# Designing a minibinder for a DUF2845 domain

A protein surface made of β-strands and loops poses a double problem: a binder must satisfy exposed backbone hydrogen-bonding groups while fitting its side chains to a mixture of nonpolar and charged neighbors. Here the surface belonged to a DUF2845 domain-containing protein from an uncultured Desulfobacter species, and the binder had 87 residues. All structures and binding changes were computed from modeled interfaces, not measured.

Target sequence: MRSYVNTYAFRCGDGKRNLASEGQHKYQILKDCGPPVSKEIVGVDESRGVYRIVEEWLYIINERGSKQMYLIKFDDKGIAVKIDWLGKQI

Starting binder: QLLRRNNRSAIALSVEPGESVTHTFDDGDTITVTVDEDGEDADATPSSPNLEVDVDEILAGVIDDNGNYVEDDDHAVVVLKVQYLDQ

Predicted starting complex, target first:
Amino acid sequence: MRSYVNTYAFRCGDGKRNLASEGQHKYQILKDCGPPVSKEIVGVDESRGVYRIVEEWLYIINERGSKQMYLIKFDDKGIAVKIDWLGKQI
Amino acid sequence: QLLRRNNRSAIALSVEPGESVTHTFDDGDTITVTVDEDGEDADATPSSPNLEVDVDEILAGVIDDNGNYVEDDDHAVVVLKVQYLDQ
């Protein structure tokens, strides 16, 4: 029996036919969504105790005429462990 | 079992066509999502007037155990944004 999951995610890619979601590897996201508008290599962030954030990507997605910002945080294995919707770009 | 981590959440929920499901956040707030029998339209109703929900897209498919979207005509994924209005 196939297990379905609910997840933090946003639409991306040509025609917005793809999803960037938590649990995906950074190279899958790059393939599906294209390059982010910004990449930042961050120091080790262990303040939350569950995972180690080493890199963040910012995506700006045009959704029905509004530009929405999403931040993806990757651990040291390249897995998207957190996707934050930051709201509308001003 | 999504945790609310801040005032804004962008989520994808699996809801079968013709069904209605209620998603509960860890603080007790809920969103009830209904997908029509064709899988072409969805409605989302929050449990509280302080919670705003907007349906961005319905995709014909599922999200697998690795978080990947897989096309599947018999299923639907509702992509939506949830925001807590200031009180």

In the starting model, binder Ala10 and Ala12 formed backbone hydrogen bonds with target Ala9 and Thr7. Binder Ile63 and Tyr69 packed against target Leu19, while binder Asp54, Glu57 and Lys81 formed salt bridges with target Arg64, Arg11 and Glu63, respectively. Each variant was built on the best design so far, called the template, and compared with it.

## 1. S14I

The modeled complex suggested that S14I tightened binding. Ser14, in the binder's first strand, had only grazed target Tyr4 and Val5. Isoleucine packed against both, and its backbone hydrogen-bonded to target Asn6. A branched hydrocarbon suits β-strands and probably covered these nonpolar neighbors better than a small hydroxyl could. The variant became the template.

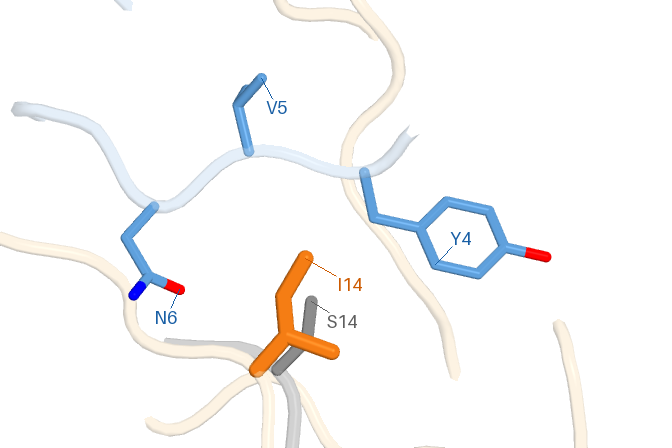
S14I beside target Tyr4, Val5 and Asn6, with the old side chain gray, the new one orange and target residues blue. These views use one predicted model apiece and draw its polar contacts as dashes; the text follows the consensus of the predictions, so the two can differ.

## 2. V55Q

V55Q likely disfavored complex formation strongly. Binder Val55, in strand 5, had made only marginal contact with target Arg64, yet the variant could not be placed reliably on the target. So light a contact did not explain the loss; valine may instead have supported the binder's own fold. The edit was dropped.

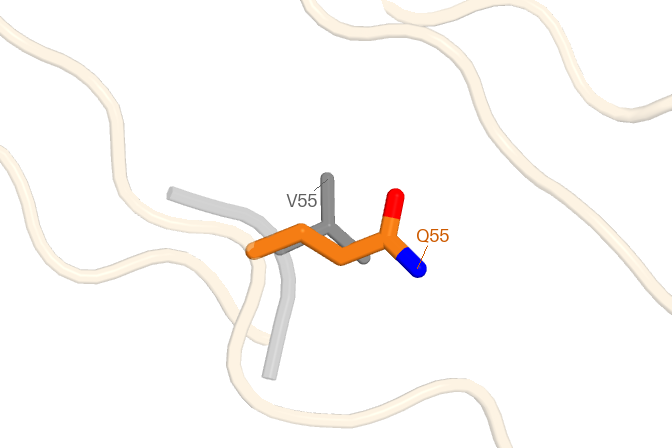
V55Q laid onto the template's pose, with no target residue near enough to draw.

## 3. D64R + Y69F

Once D64R + Y69F was made, the predicted interaction was severely undermined. Binder Asp64 had brushed target Ser3 and Val5, and binder Tyr69 had packed on target Leu19. The edits reversed a charge and removed a hydroxyl, but no dependable complex emerged to show which mattered. Neither was kept.

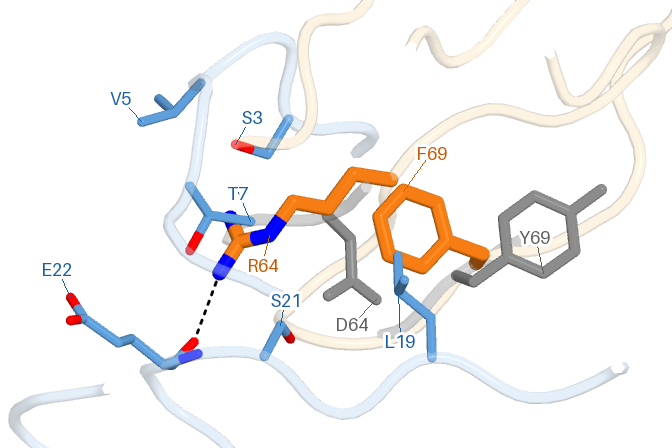
D64R + Y69F with target Ser3, Val5, Thr7, Leu19, Ser21 and Glu22.

## 4. A10L + L13F

Modeling suggested that A10L + L13F loosened binding greatly, leaving the binder's position uncertain. Both edits enlarged side chains in its first strand, where Ala10 had paired with the backbone of target Ala9 and packed on target Tyr70, and Leu13 had rested against target Asn6. Extra bulk may have obstructed the close approach that strand pairing requires. The template stood.

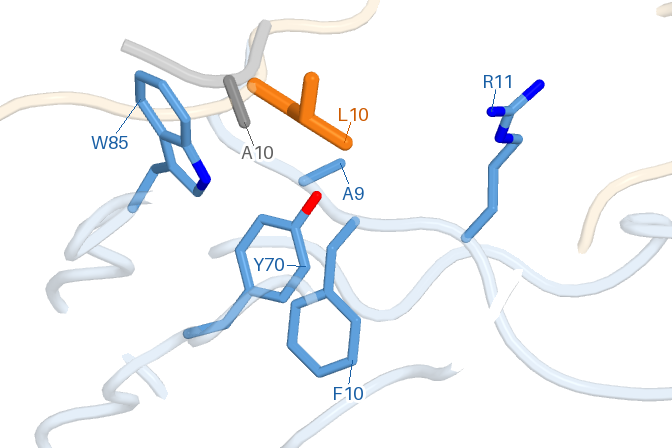
A10L near target Ala9, Phe10, Arg11, Tyr70 and Trp85.

## 5. I11L + K81R

I11L + K81R likely favored complex formation. Binder Leu11 packed on target Tyr8, as isoleucine had. In binder strand 8, Arg81 retained lysine's salt bridge to target Glu63 and its packing on target Trp85, and also reached target Gln68. Arginine's broad, flat guanidinium group may have added enough contact to offset its new proximity to the like-charged target Arg64, although neither edit was tested alone. Both entered the template.

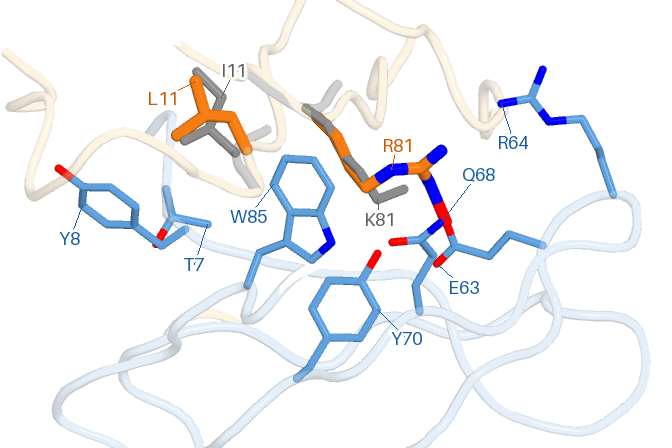
I11L + K81R among target Thr7, Tyr8, Glu63, Arg64, Gln68, Tyr70 and Trp85.

## 6. R8L + I14Q

With R8L + I14Q, the computed interaction was much weaker, and no reliable binding arrangement was found. Binder Arg8 had lain against target Trp85, Leu86 and Gly87, hydrogen-bonding to the Leu86 backbone, which a leucine side chain cannot do. Glutamine put a polar amide where binder Ile14 had covered target Tyr4 and Val5. Either end of the strand could have lost its hold, and both edits were discarded.

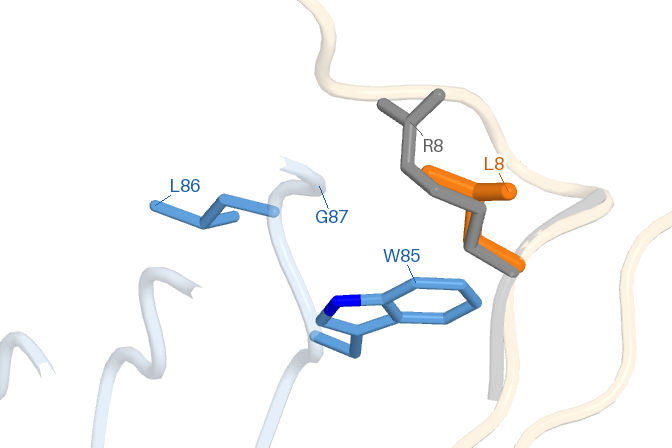
R8L beside target Trp85, Leu86 and Gly87.

## 7. V55T + Y69E

The model suggested that V55T + Y69E loosened binding sharply, and it gave no trustworthy placement. Threonine preserved the shape of binder Val55, near target Arg64, but added polarity. Glutamate replaced the ring of binder Tyr69 with a charge, plausibly a poor partner for target Leu19. The two effects could not be separated, and the template was retained.

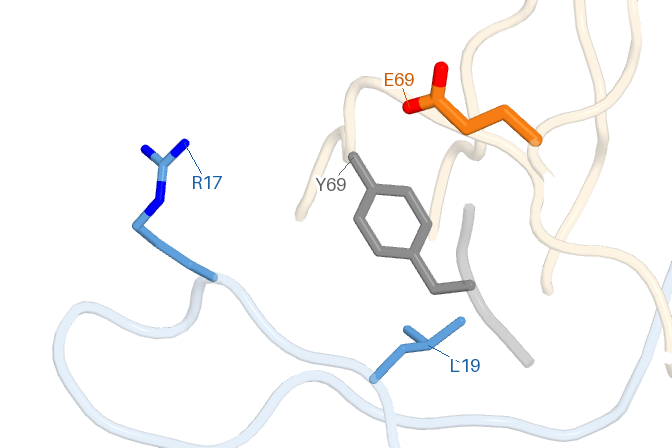
Y69E laid onto the template's pose, near target Arg17 and Leu19.

## 8. L13F + H75R

L13F + H75R likely made complex formation far less favorable. Binder Phe13 still packed on target Asn6, while binder Arg75 lost histidine's slight contact with target Tyr4. The whole binder shifted: its Ile14 and Val62 both stopped packing on Tyr4, and the Ile14 backbone bond to Asn6 disappeared. The damage thus appeared to extend beyond the edited residues. Neither edit was kept.

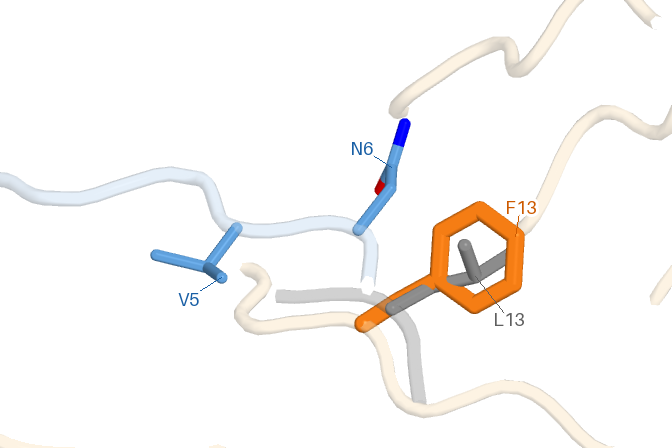
L13F beside target Val5 and Asn6.

## 9. R8Y + L59Y

After R8Y + L59Y, the predicted interaction was badly undermined, with no well-defined complex. At binder position 8, tyrosine offered a ring to target Trp85 but lacked arginine's flexibility and charge. In strand 6, it added bulk where binder Leu59 had skimmed target Lys16, Arg17 and Leu19. Either mismatch could have been responsible, and the template stayed.

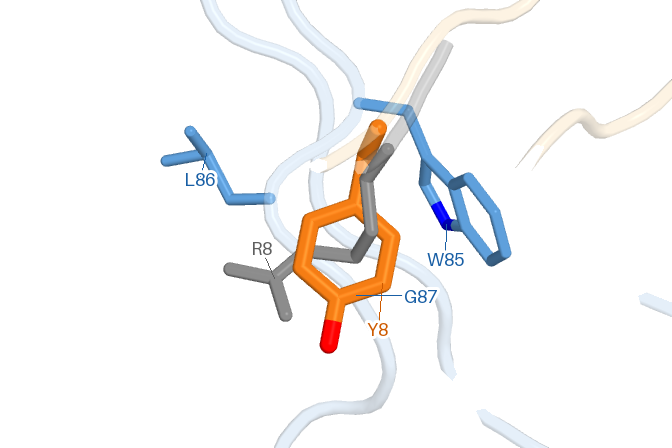
R8Y beside target Trp85, Leu86 and Gly87.

## 10. G67T + E71I

Modeling indicated that G67T + E71I loosened binding greatly and left the docking unresolved. In binder strand 7, the Gly67 backbone had hydrogen-bonded to target Ser21, whereas Glu71 had no persistent target contact. Glycine permits backbone angles and close approaches that threonine resists, making G67T a plausible but unproven cause. Both edits were dropped.

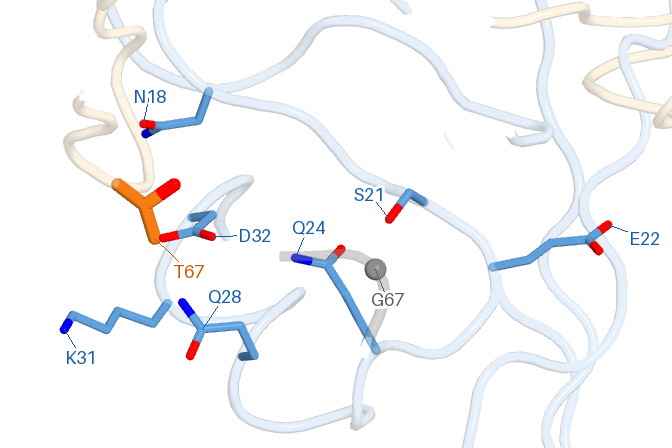
G67T laid onto the template's pose, near target Asn18, Ser21, Glu22, Gln24, Gln28, Lys31 and Asp32.

## 11. R8M + L11I

R8M + L11I likely disfavored complex formation heavily; the binder could not be positioned with confidence. L11I restored a residue that had already packed on target Tyr8 in earlier templates, so suspicion fell mainly on R8M. Methionine is long and flexible but, like leucine and tyrosine, lacks the guanidinium group that could bond to the backbone of target Leu86. The template was unchanged.

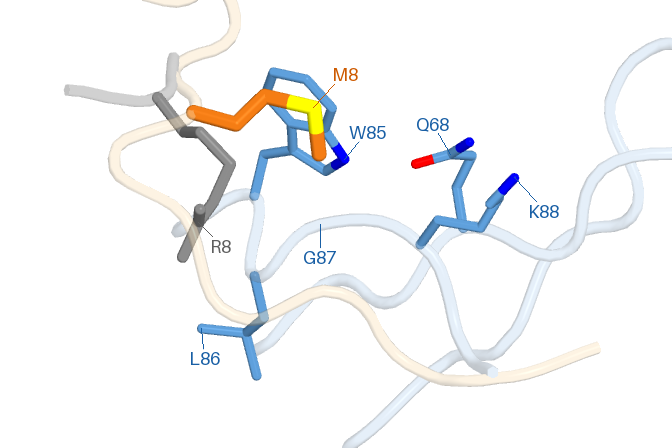
R8M laid onto the template's pose, near target Gln68, Trp85, Leu86, Gly87 and Lys88.

## 12. S9Y + N68S

Once S9Y + N68S was made, the modeled interaction was weakened. Binder position 9 exchanged a glancing contact with target Trp85 for packing on target Tyr8. Binder Asn68 had hydrogen-bonded to target Gln24, but the shorter serine only brushed Gln24 and Gln28. The new aromatic contact may not have repaid the lost bond, and neither edit was adopted.

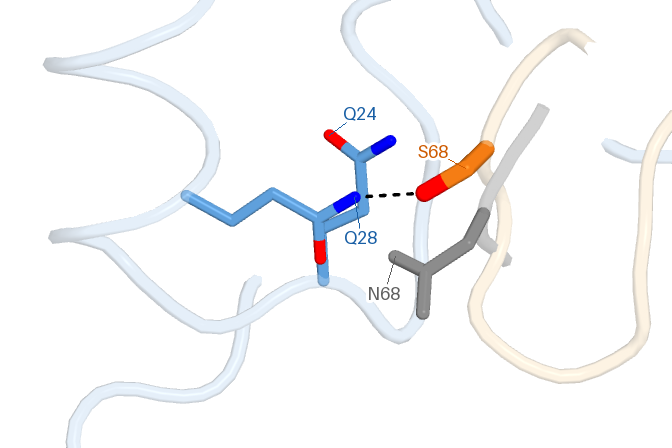
N68S near target Gln24 and Gln28.

## 13. I63Q + V82Y

The model suggested that I63Q + V82Y loosened binding drastically, yielding no credible arrangement. Binder Ile63 had paired its backbone with target Val5 and packed on target Thr7 and Leu19, a setting probably ill suited to flexible, polar glutamine. Binder Val82 had scarcely met target Trp85, but its enlargement could also have contributed. The template stood.

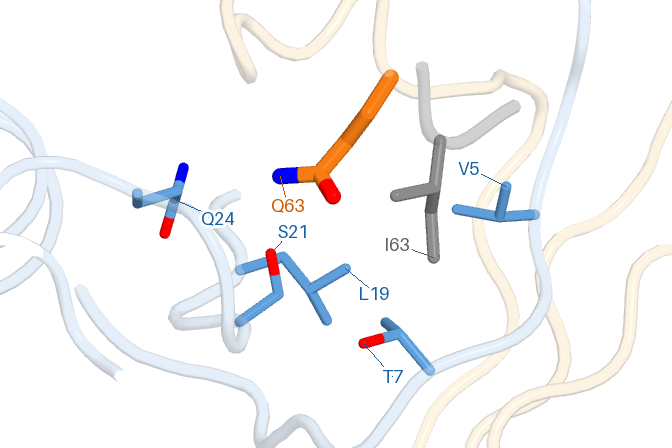
I63Q laid onto the template's pose, near target Val5, Thr7, Leu19, Ser21 and Gln24.

## 14. V62L + V82I

V62L + V82I likely disfavored complex formation strongly. Binder Leu62 kept valine's packing on target Tyr4 and added target Arg2, while binder Ile82 stayed marginal to target Trp85. Binder His75 gained packing on Tyr4, and binder Arg81 moved clear of target Arg64. However, binder Ile14 lost target Val5, and binder Asp54 lost its salt bridge to Arg64. Two small enlargements apparently disturbed distant contacts, and both were rejected.

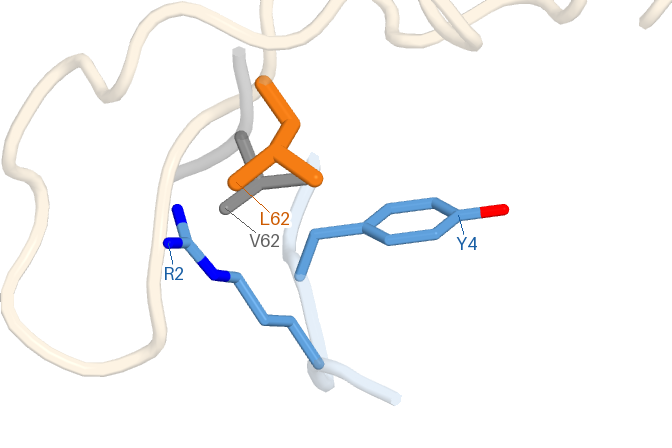
V62L beside target Arg2 and Tyr4.

## 15. I63M + V79E

With I63M + V79E, the predicted interaction was greatly undermined. Binder Glu79 kept valine's packing on target Arg11 and added a salt bridge to it, while binder Ser9 and His75 gained packing on target Tyr8 and Tyr4. But binder Met63 retained only target Leu19, losing target Thr7 and the backbone bond to target Val5, and binder Tyr69 lost Leu19. Methionine, like glutamine, lacks the β-branch that may have held this strand in place. Neither edit was kept.

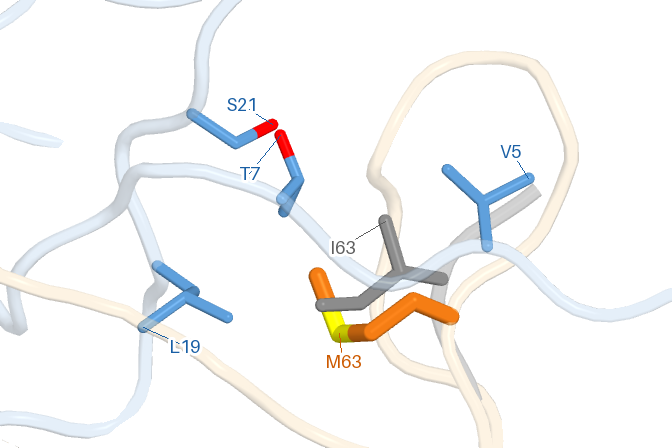
I63M near target Val5, Thr7, Leu19 and Ser21.

## 16. I58P + D65E

The modeled complex suggested that I58P + D65E tightened binding. Both edits lay in binder loops. Pro58 lightly touched target Arg11, where isoleucine had made no lasting contact, and Glu65 packed on target Ser3, which the shorter aspartate had only grazed. Binder Ile63 gained packing on target Val5, although binder Glu57 lost its salt bridge to Arg11. Proline's rigidity, glutamate's reach or both may have helped, and the pair was carried forward.

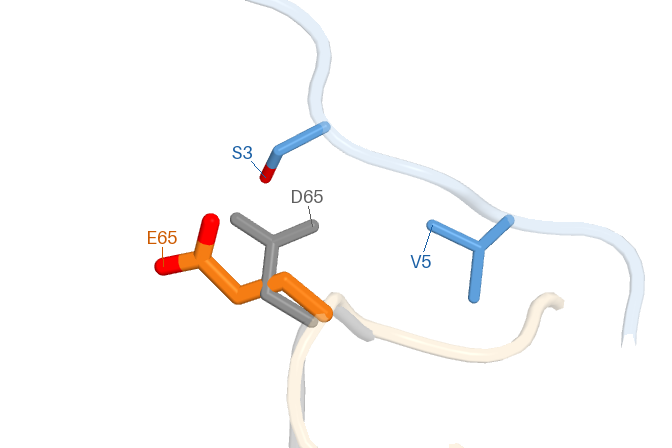
D65E near target Ser3 and Val5.

## The resulting design

The best design combined S14I + I11L + K81R + I58P + D65E. It was predicted to bind far better than the starting binder, with a confidently modeled interface.

Final binder: QLLRRNNRSALALIVEPGESVTHTFDDGDTITVTVDEDGEDADATPSSPNLEVDVDEPLAGVIDENGNYVEDDDHAVVVLRVQYLDQ

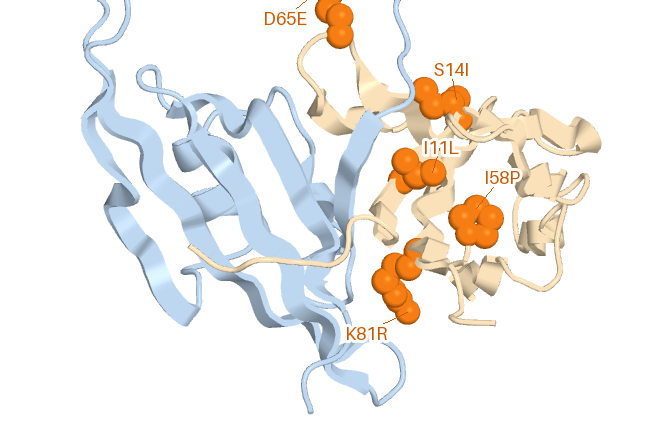
The whole final complex, with the target pale blue, the binder pale orange and side chains that differ from the start as orange spheres.

## What the target asked of a binder

The predictions favored backbone pairing supported by closely fitted side chains. Binder Ala10, Ala12 and Ile63 paired with target Ala9, Thr7 and Val5, while the backbones of binder Asn66 and Gly67 bonded to target Gln24. The favored packing residues were aliphatic at binder positions 11, 13, 14, 62 and 63, over target residues 4 to 8, with binder Tyr69 joining Ile63 on target Leu19. Isoleucine at 14 was the only gain traced to a single edit.

Around target Trp85, the models favored arginine at binder positions 8 and 81, the latter also pairing with target Glu63. Binder Asp54 and Asp56 supplied negative charge opposite target Arg64, and the preferred loops carried Pro58 and Glu65.

The predictions argued against added bulk at binder positions 10, 13, 62 and 67, polar residues at 55, and replacing Arg8, Ile63 or Tyr69, though most of this evidence came from paired edits. A new contact was a poor bargain when it came with the loss of established hydrogen bonds and packing.